# Editing a nanobody against a Rhizobium head-tail adaptor protein

The starting design is a nanobody (VHH) that sits against strands and loops of a head-tail adaptor protein from an unclassified Rhizobium. All structures and effects on binding here come from computation, and nothing has been tested at the bench.

Target: MRTDTIDPGRMTARMELEMPVDMPDGQGGTSRAFAAAGALWTLIEPRVALIAERRDETVVDVEHDVWIRHRADIAPGMRFRKGTRLFAILSAFDPDETRRYLVCRCREARS

Starting nanobody: EVQLVESGGGLVQPGGSLRLSCAASGRTSSILRMGWFRQAPGQEREFVALIIRSEGITDYSDSAKGRFTISRDNAKNTVYLQMNSLKPEDTGVYFCAAQLIGGTALAYWGQGTQVTVSS

In silico complex, binder last:
């Protein structure tokens, strides 16, 4: 458990939280878009031990741990945006069960 | 399993104000977020404002910031959009949308209410 391994002053990455929206497409189906759900300060930690370093130019999408202050509304399907970089939220958990932080396991995807 | 009914649309002059309401019924205890979208003639539906069940967490499109305010009355399961300083560009059908707990998207929609800003 990483109860005191995070320094709040390291939460220096400003990101936009986005949520999926399923809209009628006018053809009997739906299309998915993303709407802003608030900006927040984050700490982005790459998962280096899980990532093959590129020597041969064959690298899959990178996983990151994105730390945020605790909030009840984070769910899979949401994503973080930092400029053109998109971080799909795969799961979230409270690392020390104190309701101070969430760790969001993310996979980086392109917009 | 959630029904959304918008009201409060109408015709106003530029610079005027309207307050839209979206009343939710059905499994309203499962609502995590509600928001407003609008669709101008010949255009795609666009985001306007969003509110989540946690107090104080709202967000707005760039066109709505500073002019529109989204709020919620939890006892009435109703979300409001206060629209001030209305412009002709705000004309369109305004839709309420909701996300339920367990769902990944805003997927429940009302029928829409017309807002027309015209001199």
């Amino acid at each position: 458990m990483r109860t005191d391994t995070i320094d709040p002053g390291r939460m220096t990455a400003r990101m936009e939280l986005e949520m999926p929206v399923d809209m009628p497409d006018g053809q009997g189906g739906t299309s998915r878009a993303f709407a802003a759900a608030g900006a927040l300060w984050t700490l982005i930690e790459p998962r280096v031990a899980l990532i093959a370093e590129r020597r041969d130019e064959t690298v899959v999408d990178v996983e990151h741990d994105v730390w945020i202050r605790h909030r009840a509304d984070i769910a899979p399907g949401m994503r973080f945006r930092k400029g053109t970089r998109l971080f799909a939220i795969l799961s979230a958990f409270d690392p020390d069960e104190t309701r101070r932080y969430l760790v969001c396991r993310c996979r980086e995807a392109r917009s | 399993e959630v029904q959304l009914v918008e009201s409060g649309g109408g015709l106003v002059q530029p610079g005027g104000s309207l307050r839209l309401s979206c009343a939710a019924s059905g499994r309203t205890s499962s609502i995590l977020r509600m928001g407003w979208f609008r669709q101008a003639p010949g255009q795609e539906r666009e985001f306007v404002a969003l509110i989540i069940r946690s107090e104080g967490i709202t967000d707005y499109s760039d066109s709505a910031k500073g002019r529109f305010t989204i709020s919620r009355d939890n006892a009435k399961n109703t979300v409001y959009l206060q629209m001030n300083s209305l412009k002709p560009e705000d004309t369109g059908v305004y839709f309420c949308a909701a996300q339920l707990i367990g769902g990944t998207a805003l997927a429940y929609w009302g029928q829409g209410t017309q807002v027309t800003v015209s001199s």

Numbering runs sequentially along each chain and follows no antibody scheme.

The binder's CDR3 lies along the target strand from Met19 to Pro24, joined by framework residues Phe37, Arg45 and Trp109. Binder Phe47, Leu50 and Asp59 cover a second target stretch, Ala35 to Gly38, while binder Arg33 and Ile52 meet Asp73 in a target loop. Each candidate is compared with the reference, the best design so far, which at first is the starting nanobody.

## Q99K

Q99K, in CDR3, is expected to reduce affinity. The binder's Gln99 packs against target Met19, whereas the lysine candidate cannot be placed with confidence. A full charge may be a poor neighbor for that greasy side chain.

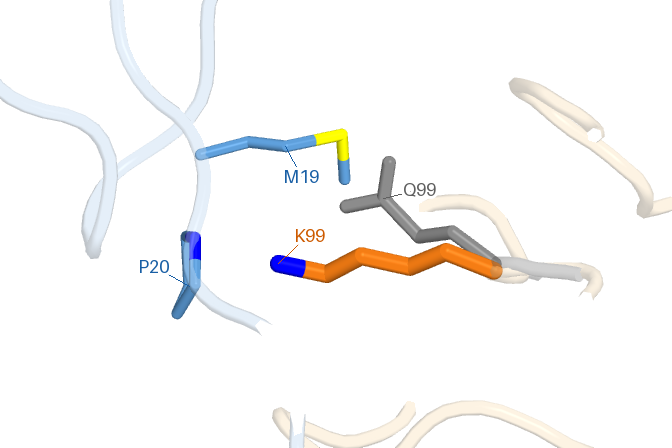
Q99K overlaid on the reference pose near target Met19 and Pro20, with the old side chain gray, the new one orange and target residues blue. The close-ups each come from a single predicted structure, whose polar contacts are dashed; the text follows the consensus of the predictions, so the two can differ.

## L106Y

With L106Y in CDR3, the nanobody is expected to be a weaker binder. Its Leu106 rests on target Met19 and Val21 and forms backbone-to-backbone hydrogen bonds with target Pro20 and Asp22. Tyrosine yields no reliable pose, perhaps because a ring fits poorly where the backbones come so close.

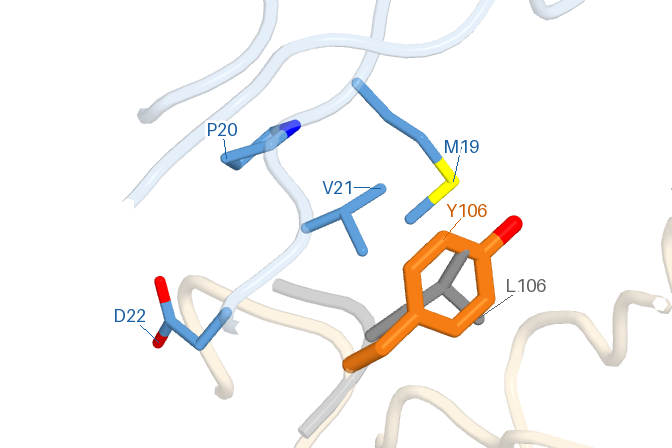
L106Y overlaid on the reference pose beside target Met19 to Asp22.

## R33P and L50R

Together, R33P in CDR1 and L50R in CDR2 are expected to lower affinity. Binder Arg33 packs on target Met19 and Asp73, and holds Asp73 by a salt bridge and a hydrogen bond to its backbone. Proline can supply neither bond, and the second edit puts a charge where leucine touches target Ala37. The pose becomes uncertain, and either edit could be responsible.

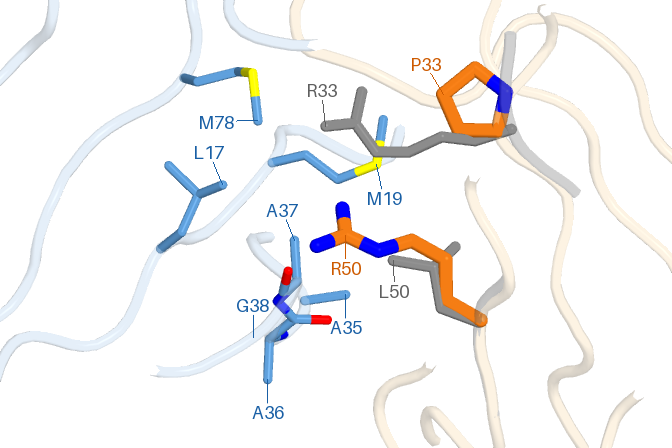
R33P and L50R overlaid on the reference pose near target Met19 and Ala35 to Gly38.

## L50Y

L50Y is expected to leave affinity about the same. Where leucine touches target Ala37, tyrosine packs on target Met19 and Asp73 and hydrogen-bonds to the latter. Binder Ile57 also gains a contact with target Ala72. However, binder Arg33 stops packing on Met19 and Asp73, while moving away from the like charge of target Arg71. Gains and losses appear to cancel, and the reference stays.

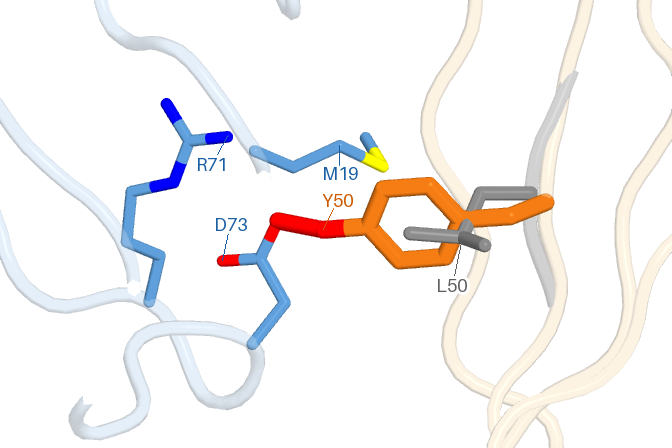
L50Y near target Met19, Arg71 and Asp73, with the old binder overlaid on the new pose.

## R33M

The R33M candidate is expected to bind more weakly. Methionine keeps a long, flexible side chain but cannot form arginine's salt bridge with target Asp73, and no dependable pose emerges. This single edit suggests that the charged tip matters, beyond the packing it accompanies.

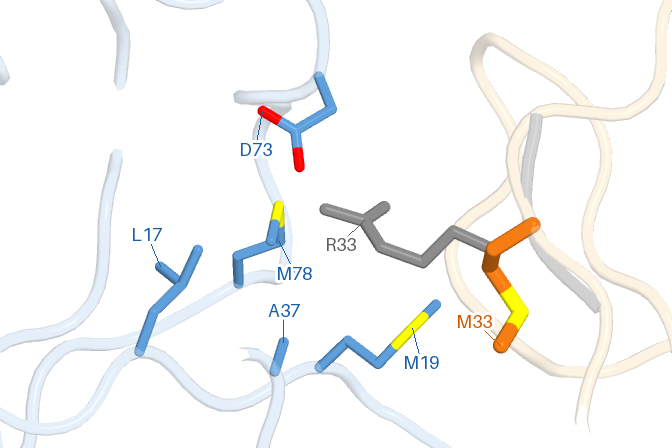
R33M overlaid on the reference pose near target Met19, Asp73 and Met78.

## L32E and L50F

Combining L32E in CDR1 with L50F is expected to reduce affinity. Binder Leu32 has no lasting target contact, Leu50 touches target Ala37, and the candidate's placement is unresolved. Since tyrosine is tolerated at position 50, ring size alone is an unconvincing explanation, and the two edits cannot be separated.

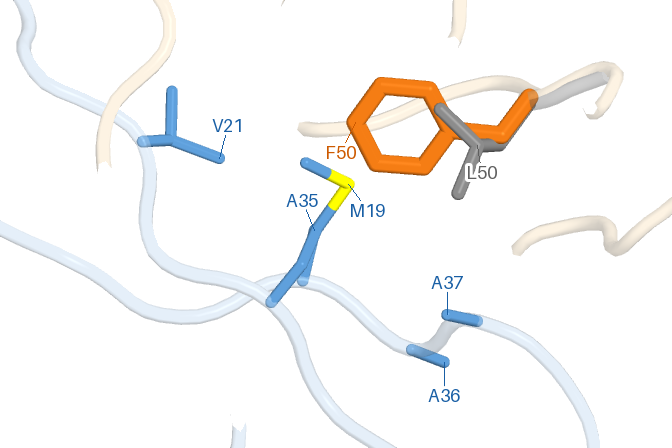
L50F overlaid on the reference pose near target Met19, Val21 and Ala35 to Ala37.

## I52E

I52E, in CDR2, is expected to give a weaker binder. Isoleucine packs against target Asp73, so glutamate would bring two negative charges together. Repulsion is plausible, although the candidate has no trustworthy pose to confirm it.

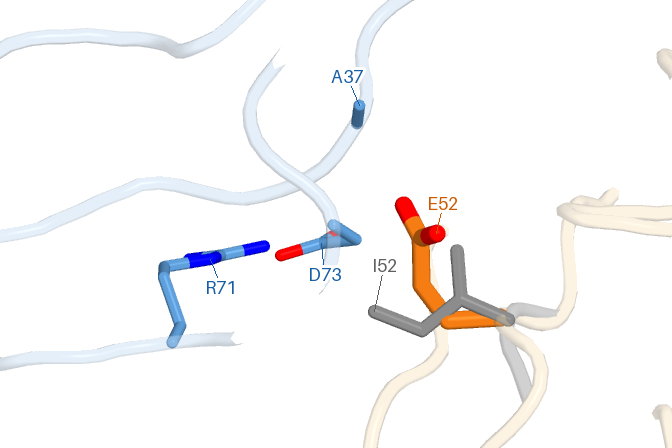
I52E overlaid on the reference pose near target Ala37, Arg71 and Asp73.

## L106R

Affinity is expected to fall with L106R. A long, charged side chain replaces the leucine on target Met19 and Val21, and the binding geometry is left in doubt. Arginine probably matches this nonpolar patch poorly.

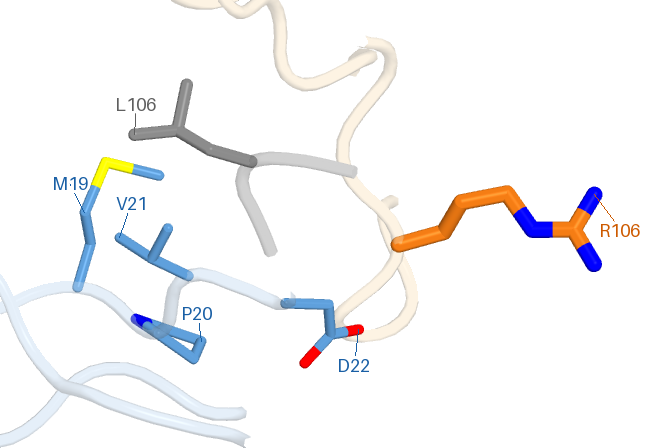
L106R overlaid on the reference pose beside target Met19 to Asp22.

## L106D

L106D is expected to weaken binding. Aspartate offers little of leucine's nonpolar surface to target Met19 and Val21, and would bring a negative charge near target Asp22. No convincing pose is found. With both charges disfavored, the site seems to prefer hydrocarbon.

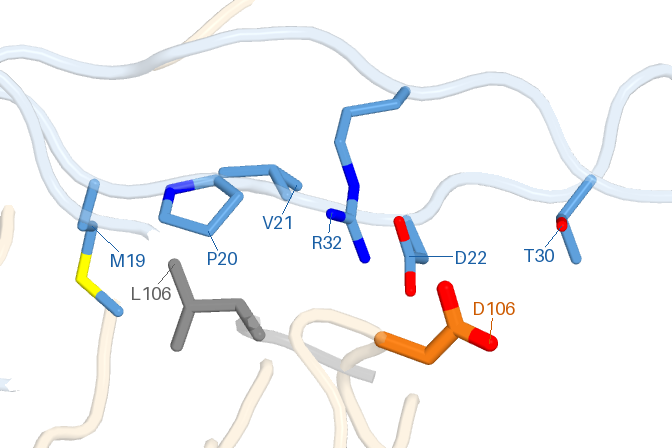
L106D overlaid on the reference pose near target Met19 to Asp22, Thr30 and Arg32.

## L32R and L106Y

The candidate carrying L32R and L106Y is expected to be a weaker binder. It alters a binder residue with no stable target contact and removes the leucine from target Met19 and Val21, leaving the pose unsettled. L106Y is unfavorable alone, so we learn only that L32R does not rescue it.

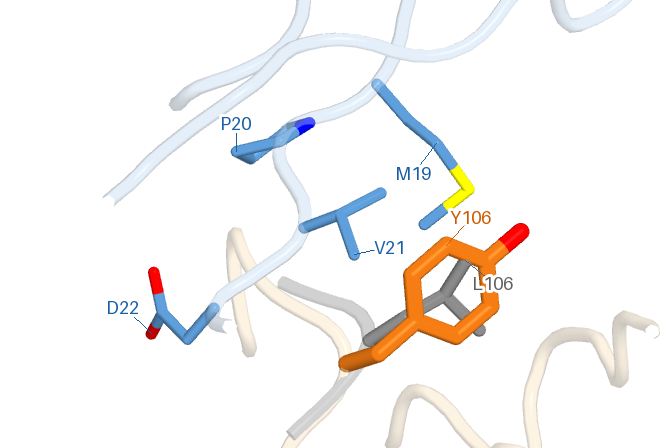
L106Y overlaid on the reference pose along target Met19 to Asp22.

## T104R

T104R, in CDR3, is expected to reduce affinity. Threonine only grazes target Pro20, Arg32 and Pro76, and the arginine candidate cannot be positioned reliably. Crowding, or repulsion from target Arg32, could explain why such a lightly engaged position matters.

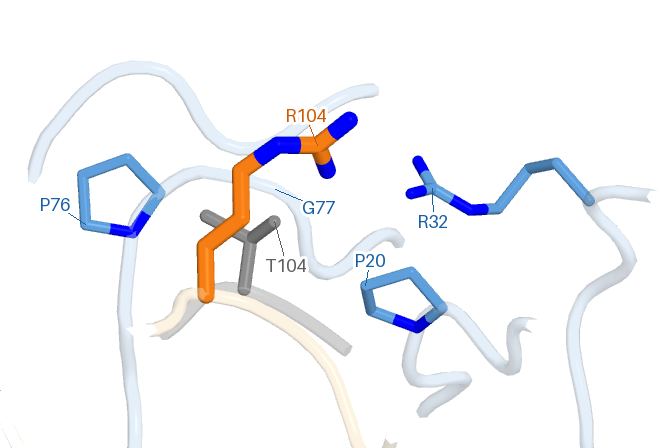
T104R near target Pro20, Arg32, Pro76 and Gly77.

## I57L

Little change in affinity is expected from I57L in CDR2. The binder's isoleucine makes no persistent target contact, and leucine is chemically similar. The candidate's pose is uncertain, so this reading is tentative, and the edit is not kept.

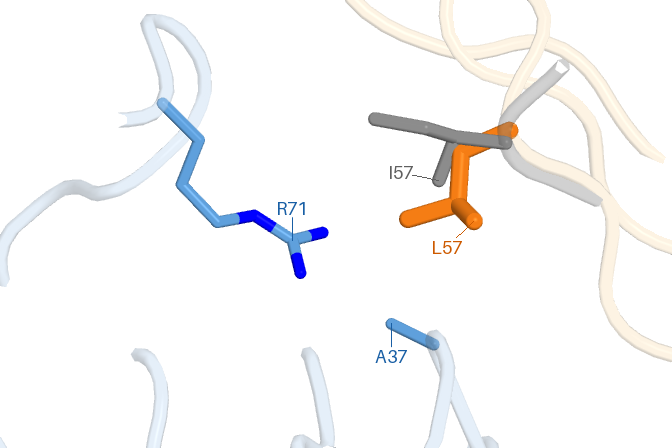
I57L overlaid on the reference pose near target Ala37 and Arg71.

## L50V and I57T

L50V with I57T is expected to enhance affinity. Binder Val50 packs on target Met19 in place of leucine's contact with Ala37, while position 57 still has no regular target partner. Elsewhere, binder Thr104 gains a hydrogen bond to target Arg32, binder Arg33 no longer sits close to target Arg71, and binder Gln99 leaves Met19. The nanobody may be settling into a better fit, but neither edit can take the credit alone. Both enter the new reference.

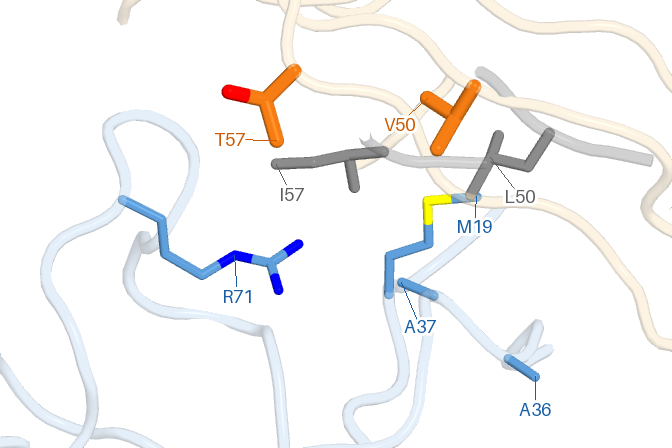
L50V and I57T near target Met19, Ala36, Ala37 and Arg71.

## I52V

Adding I52V is expected to produce a stronger binder. Valine packs on target Asp73 just as isoleucine does, so the contacts do not explain the gain. A slightly smaller, still uncharged side chain may fit more comfortably there. This candidate becomes the reference.

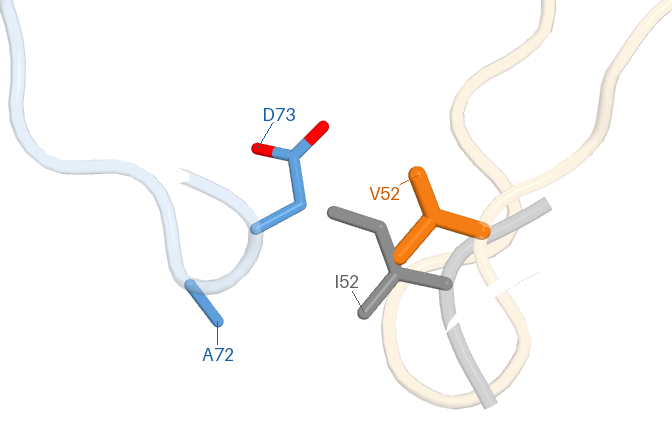
I52V beside target Ala72 and Asp73.

## L106I

L106I is expected to reduce affinity sharply. Leucine's packing on target Met19 and Val21 gives way to an undetermined pose, even though isoleucine has the same size and nonpolar character. It branches nearer the backbone, which may disturb the packing or the hydrogen bonds to target Pro20 and Asp22. Shape therefore appears to matter as well as hydrophobicity.

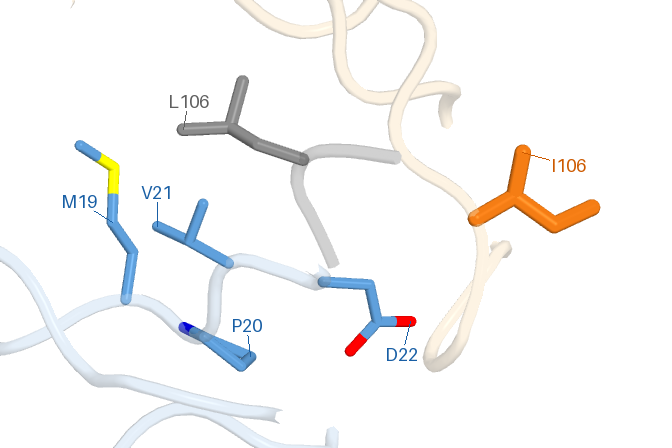
L106I overlaid on the reference pose beside target Met19 to Asp22.

## E55Q and A107N

E55Q in CDR2 and A107N in CDR3 are together expected to make little difference to affinity. Binder Glu55 packs on target Ala72 and hydrogen-bonds to its backbone, but lies near the like charge of target Asp73. Glutamine sheds that charge and only brushes Ala72. Meanwhile, binder Asn107 packs on target Asp22, which alanine scarcely reaches. These changes may offset each other, and neither is kept.

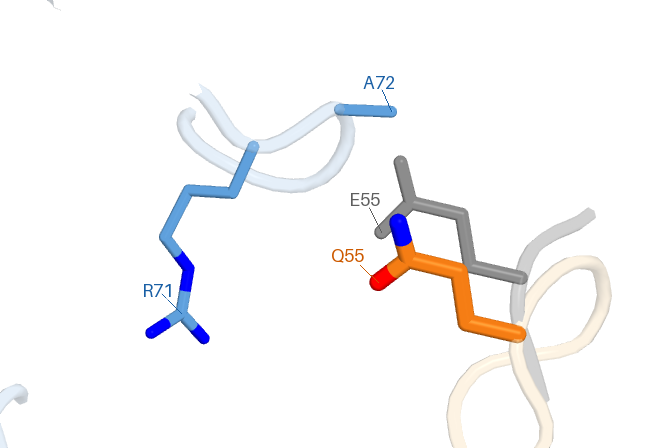
E55Q near target Arg71 and Ala72.

## R33S and T104V

The R33S and T104V candidate is expected to be a much weaker binder. Serine cannot reproduce arginine's salt bridge with target Asp73, and valine lacks the hydroxyl with which threonine can hydrogen-bond to target Arg32. No credible pose remains. Both losses could contribute, in unknown shares.

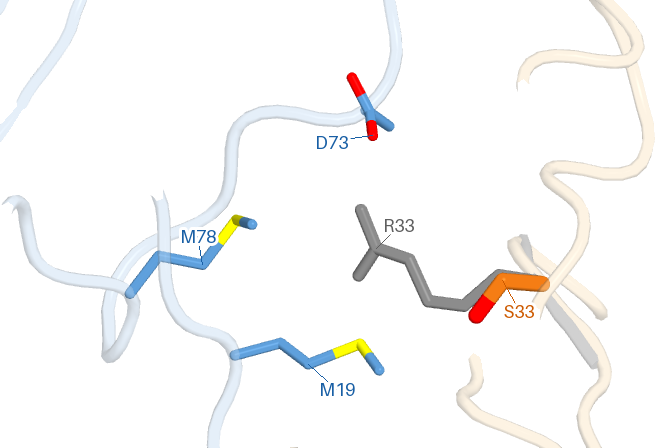
R33S overlaid on the reference pose near target Met19, Asp73 and Met78.

## D59E

D59E, in CDR2, is expected to enhance affinity. Glutamate keeps aspartate's packing on target Ala37 and Gly38 but loses its hydrogen bond to the Gly38 backbone. These contacts leave the improvement unexplained. The edit is carried forward.

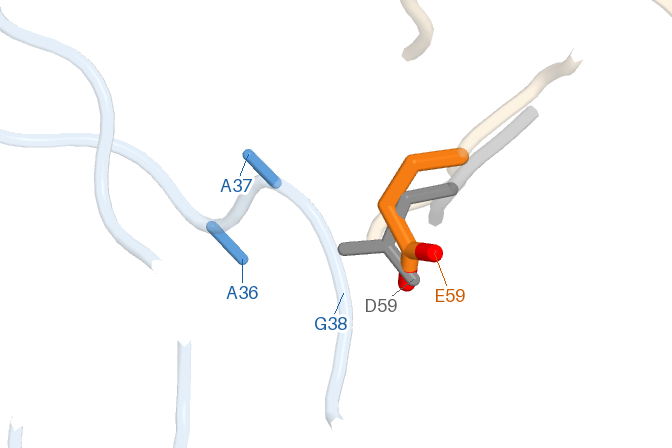
D59E beside target Ala36, Ala37 and Gly38.

## The resulting design

The best design overall carries L50V, I52V, I57T and D59E. It is expected to be a much stronger binder than the starting nanobody, though its predicted interface is only moderately confident.

Final nanobody: EVQLVESGGGLVQPGGSLRLSCAASGRTSSILRMGWFRQAPGQEREFVAVIVRSEGTTEYSDSAKGRFTISRDNAKNTVYLQMNSLKPEDTGVYFCAAQLIGGTALAYWGQGTQVTVSS

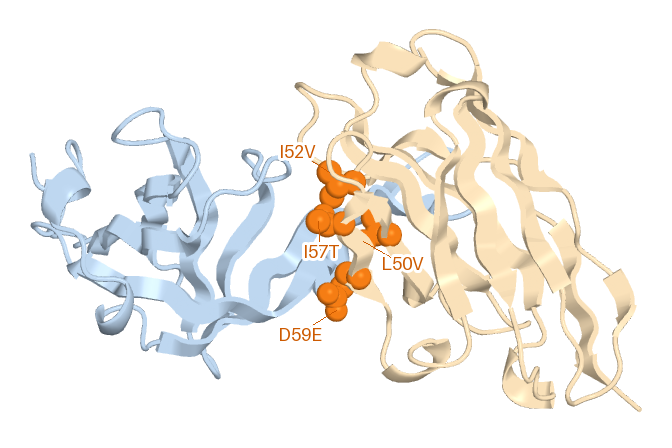
The whole final complex, with the target pale blue, the binder pale orange and the side chains that differ from the start as orange spheres.

## What this target wants from a binder

Along the target strand from Met19 to Pro24, the predictions favor nonpolar packing together with backbone hydrogen bonds. Leucine at binder position 106 supplies both, and is preferred to tyrosine, arginine, aspartate and even isoleucine. Binder Phe37, Arg45, Phe47, Ala105 and Trp109 complete this face, though no candidate varies them.

At the target's Asp73 loop, they favor arginine at binder position 33 for the salt bridge and a small, uncharged valine at 52. Binder Glu55 bonds to the target's Ala72 backbone and, in the final model, forms a salt bridge with target Arg99. The preferred design also has Val50 on target Met19, introduced together with Thr57, as well as Glu59 over target Ala37 and Gly38, and Thr104 hydrogen-bonded to target Arg32.

The predictions argue against replacing binder Leu106 or Arg33, placing an acid at position 52, or introducing lysine at 99 or arginine at 104.